Nanobody mutations against a Flavobacteriales GIY-YIG nuclease family protein

Target sequence: MFVTYALYSQNFNKIYIGYTADLIDRFYSHNVQSTKGYTKNFRPWMIVYVEFHDLKSTALQREKQLKTSRGRAFVRKQIELLGLISVS

Starting nanobody: QVQLQESGGGLVQAGGSLRLSCAASGSLFRIIQMGWYRQAPGKQRELVAAILSGGVAIYANSVKGRFTISRDNAANTVYLQMNSLKPEDTAVYYCNVFDAVGRRIYFFYWGQGTQVTVSS

The site centers on the target's strand from M46 to H53, flanked by a helical surface carrying I24, F27 and Y28 and by the tail around L82 and L84. Every effect described here comes from scoring a computed structure of the complex, and neither structures nor outcomes are measured.

Residues are numbered sequentially along each chain, without an antibody numbering scheme. All mutations are in the nanobody, and each variant is compared with the parent, the best design so far.

1. What does A100V do in CDR3, where alanine rests against the target's F52? Predicted binding is about the same. Valine keeps that contact and reaches the target's V50, but the nanobody's I58 and F98 each give up some packing, which may offset the gain.

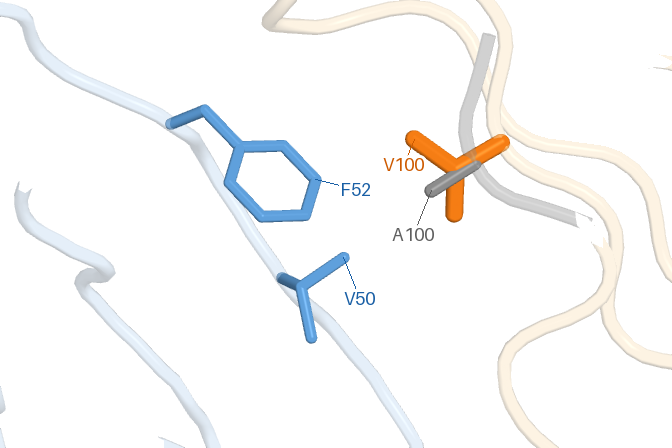
A100V beside target V50 and F52, with the old side chain gray, the new one orange and target residues blue. Here and below, any dashes link polar atoms that lie close in one sampled model; some don't hold up in repeat predictions, and the text doesn't count them.

2. How does S53A fare in CDR2, where serine only grazes the target's I24? It is predicted to bind much like the parent. Alanine makes no lasting contact, and the serine hydroxyl seems to contribute little.

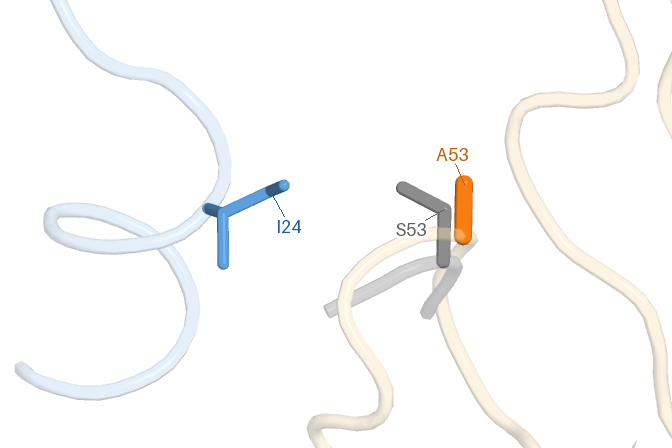
S53A near target I24.

3. What if A100N puts an amide where alanine meets the target's F52? This variant is predicted to bind worse, and it cannot be placed on the target with confidence. A strongly polar group probably suits this nonpolar patch poorly.

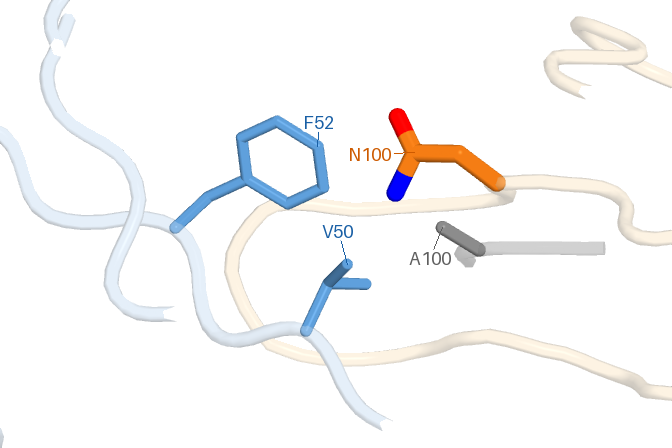
A100N with target V50 and F52.

4. What follows from R104G in CDR3, where arginine lies against the target's E51 and forms a salt bridge with it, close to the like-charged R62? The prediction is for worse binding, with no reliable arrangement of the complex. Glycine leaves no side chain to pack and may make the loop too flexible.

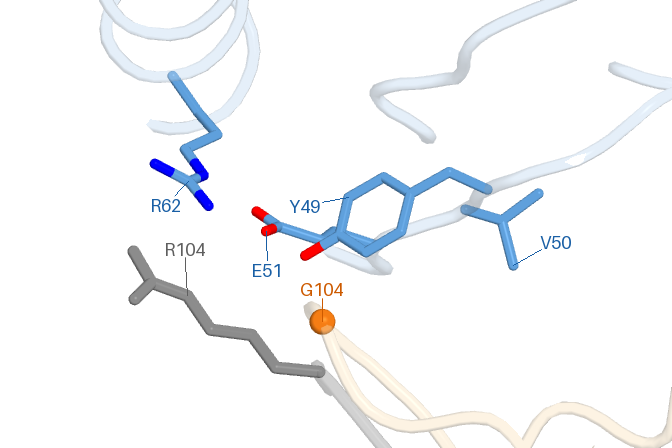
R104G laid onto the parent's pose, with target Y49, V50, E51 and R62.

5. What is the effect of F98V, given that this CDR3 ring covers the target's I47, Y49 and V50? The variant is predicted to bind worse, and its position becomes uncertain. Valine is also hydrophobic, but likely too short to span that stretch of strand.

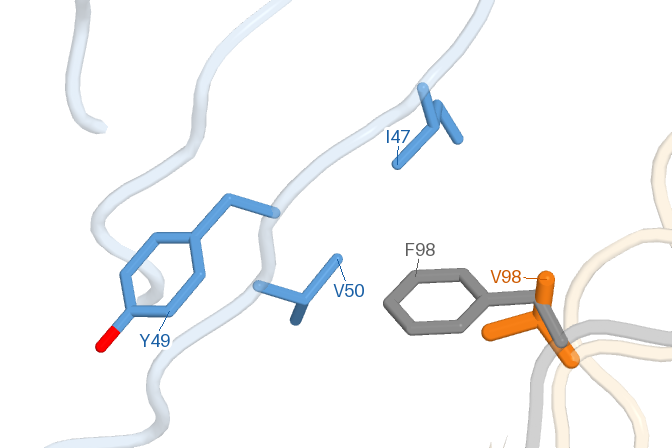
F98V with target I47, Y49 and V50.

6. How does L52F behave in CDR2, where leucine sits among the target's I24, F27 and I47? Predicted binding worsens, and no trustworthy placement emerges. A rigid ring may be too bulky for this space between helix and strand.

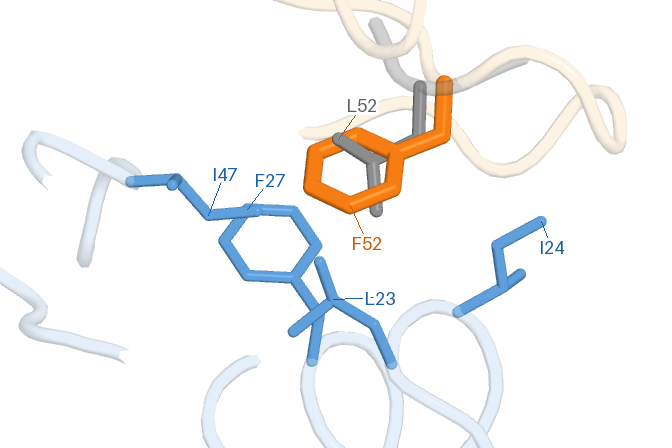
L52F with target L23, I24, F27 and I47.

7. What about A100T, again at the alanine touching the target's F52? Little change in binding is predicted. Threonine keeps the contact, perhaps because it is shaped like valine and, unlike asparagine, offers a methyl group to the ring.

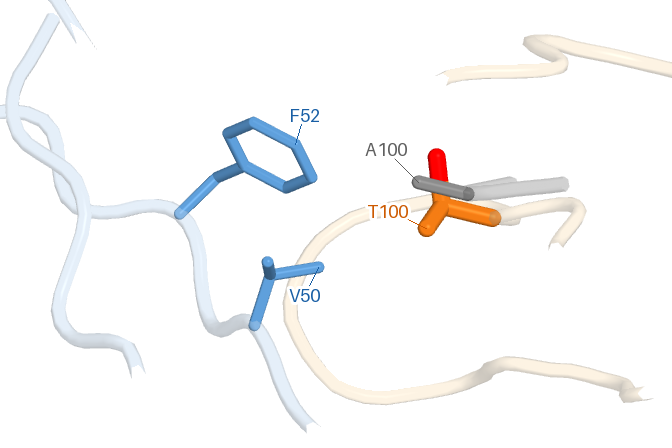
A100T with target V50 and F52.

8. What does V56F bring to CDR2, where valine leans on the target's F27 and Y28? The variant is predicted to bind about as well as the parent. Phenylalanine touches both rings and extends to the target's V32, but the extra reach apparently adds little.

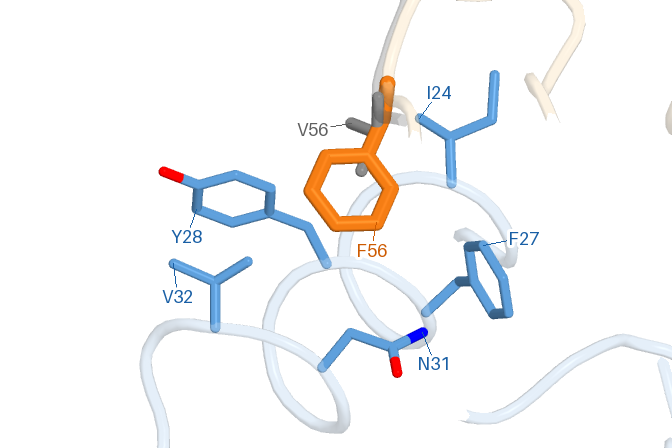
V56F with target I24, F27, Y28, N31 and V32.

9. What happens with Y106N in CDR3, where tyrosine lies against the target's Y49 and hydrogen-bonds to its Q78? This variant is predicted to bind far better and becomes the parent. Asparagine still touches Y49 but trades the Q78 bond for one to the backbone of the target's V50. The nanobody's F98 gains target V48 and its W110 gains target L84, while its I32 loses target V50. The short amide probably anchors CDR3 to the strand and lets it settle more snugly.

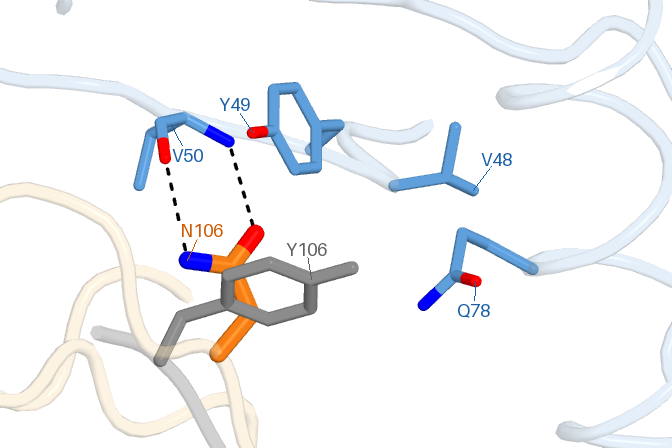
Y106N with target V48, Y49, V50 and Q78.

10. Does I58L matter in CDR2, where isoleucine touches the target's F27, N31 and P44? It is predicted to bind worse. Leucine retains only F27. The two side chains are the same size, so the position of the branch likely decides the fit.

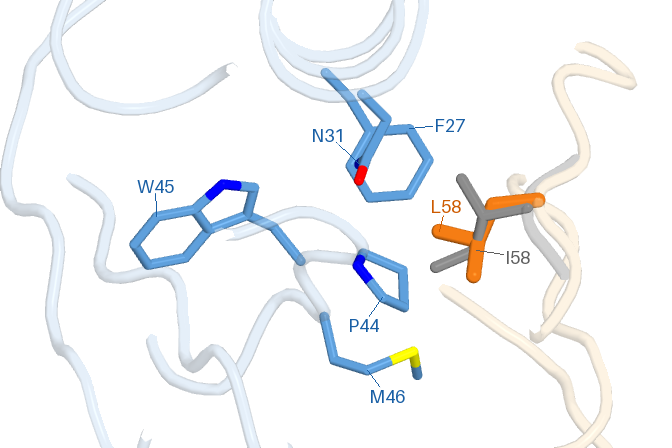
I58L with target F27, N31, P44, W45 and M46.

11. What comes of I32H in CDR1, where isoleucine presses against the target's I47? The variant is predicted to bind far worse. Histidine finds no steady partner, and the nanobody's R103 stops packing against the target's F52. A flat, polar ring seems a poor substitute for an aliphatic chain on this hydrophobic surface.

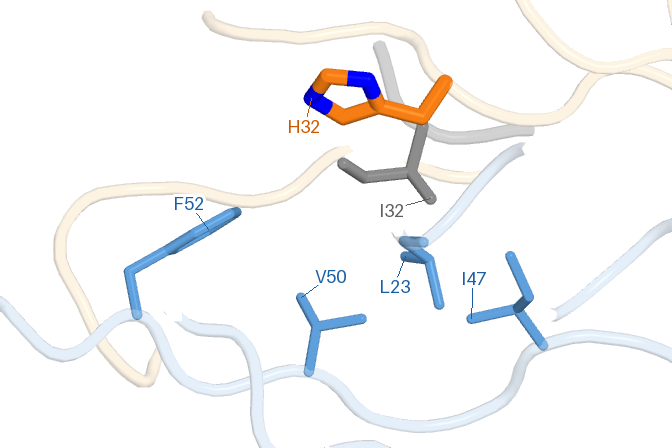
I32H with target L23, I47, V50 and F52.

12. How does R104V compare, replacing the arginine that pairs with the target's E51 near its R62? Predicted binding holds about level. Valine still touches E51, without the salt bridge or the nearby like charge. The nanobody's Q44 gains a hydrogen bond to the backbone of target L84 as its W110 leaves that residue. Set beside glycine, this suggests that having a side chain matters more here than having a charge.

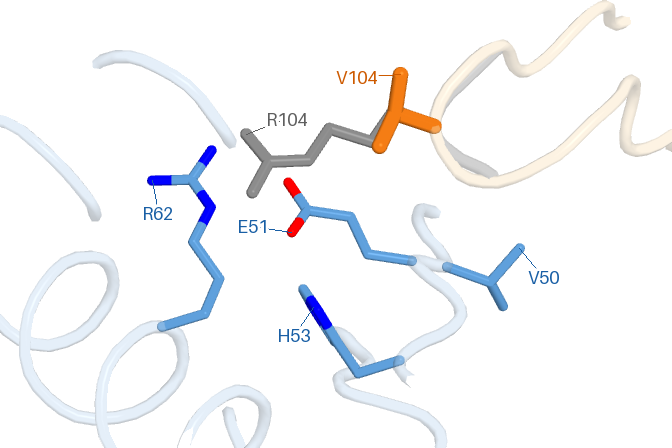
R104V with target V50, E51, H53 and R62.

13. What if L52E places an acid where leucine meets the target's I24, F27 and I47? No clear difference in binding is predicted. Glutamate keeps I24 and F27, presumably through its methylene groups, but loses I47. Packing also shifts elsewhere, with the nanobody's I32 regaining target V50 and its L47 reaching target M46, which may compensate.

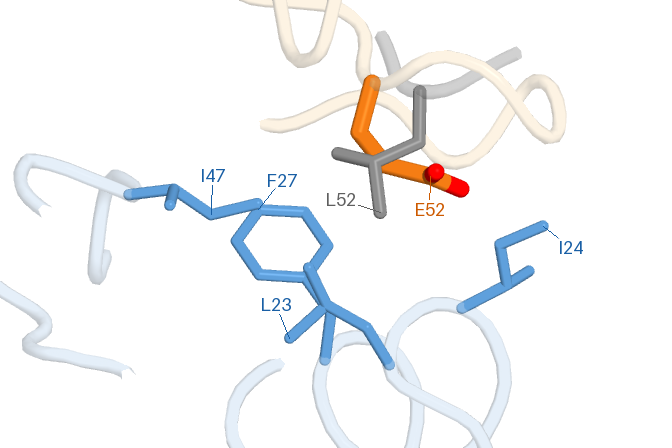
L52E with target L23, I24, F27 and I47.

14. What does F29S do in CDR1, where phenylalanine has no stable contact with the target? This variant is predicted to bind better and becomes the parent. Serine has no such contact either, but the nanobody's I32 regains target V50, and its W110 moves from target L84 to L82. The contacts offer no direct explanation, though a change in the shape of CDR1 is possible.

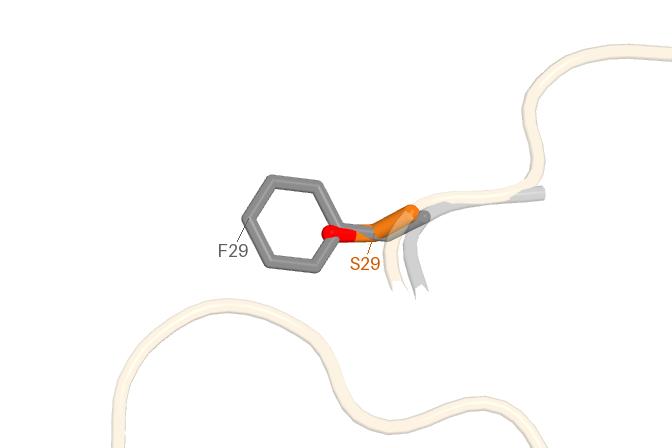
F29S, with no target residue close enough to be drawn.

15. How does V56W fare in place of the valine against the target's F27 and Y28? Worse binding is predicted. Tryptophan keeps Y28 but exchanges F27 for the target's I24, while the nanobody's R104 comes up against target R62. Since phenylalanine was tolerated, the larger indole may simply be too big to sit against F27.

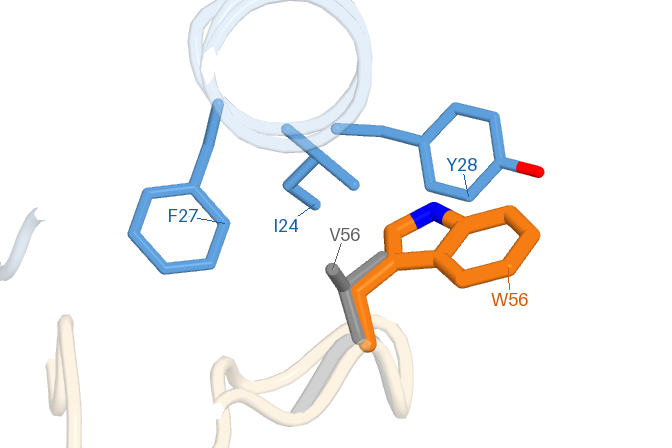
V56W with target I24, F27 and Y28.

16. And V56I, at the same valine beside the target's F27 and Y28? Binding is predicted to stay essentially unchanged. Isoleucine preserves both contacts, and its extra carbon appears to find nothing new.

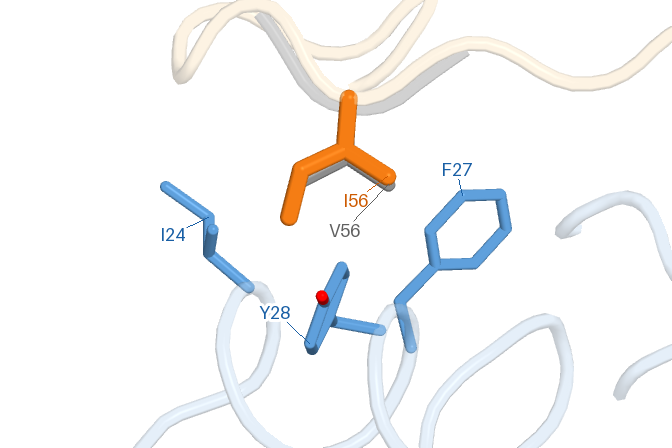
V56I with target I24, F27 and Y28.

17. What results from L52T, at the leucine touching the target's I24, F27 and I47? It is predicted to bind on a par with the parent. Like glutamate, threonine holds I24 and F27 and lets go of I47, so that contact seems dispensable at this position.

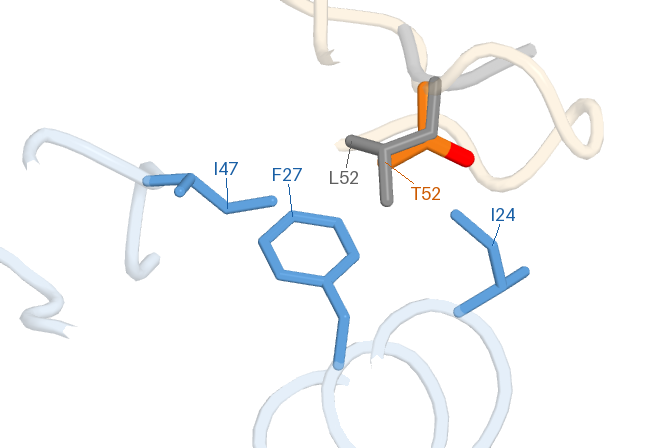
L52T with target I24, F27 and I47.

The best design overall is F29S+Y106N. It is predicted to bind far better than the starting nanobody, with moderate confidence in the modelled interface.

Final nanobody: QVQLQESGGGLVQAGGSLRLSCAASGSLSRIIQMGWYRQAPGKQRELVAAILSGGVAIYANSVKGRFTISRDNAANTVYLQMNSLKPEDTAVYYCNVFDAVGRRINFFYWGQGTQVTVSS

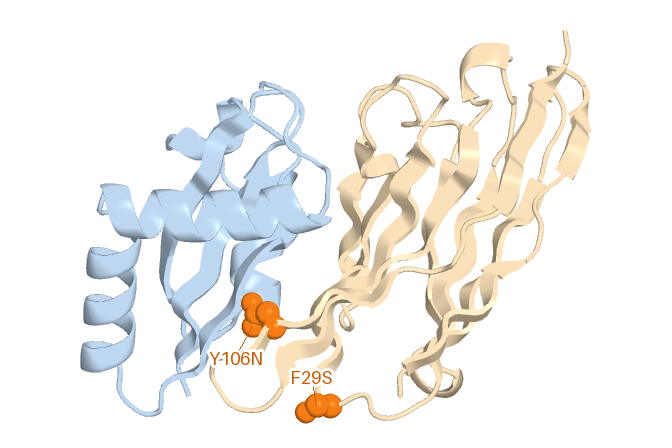
The whole final complex, with the target pale blue, the nanobody pale orange and the side chains that differ from the start as orange spheres.

For this target, the predictions favor hydrophobic cover of its central strand together with hydrogen bonds to that strand's backbone. The nanobody's I32 and F98 supply the cover across target I47 to V50, where an aliphatic chain at 32 and a large ring at 98 do best among the residues tried. The short amide of nanobody N106 bonds to target V50 and brings the largest predicted gain. The nanobody's Q33 and R103, both untested, add bonds to the backbone of target I47 and F52.

Against the target's helix, the predictions favor isoleucine at nanobody position 58 and a hydrophobic residue no larger than phenylalanine at 56, while 52 accepts leucine, threonine or glutamate. Nanobody position 100 suits a small residue with a methyl group, 104 seems to need a side chain but no charge, and serine is preferred to phenylalanine at 29, away from the target. The predictions argue against strongly polar groups at 32 and 100, shrinking 98, phenylalanine at 52, tryptophan at 56, leucine at 58 and glycine at 104.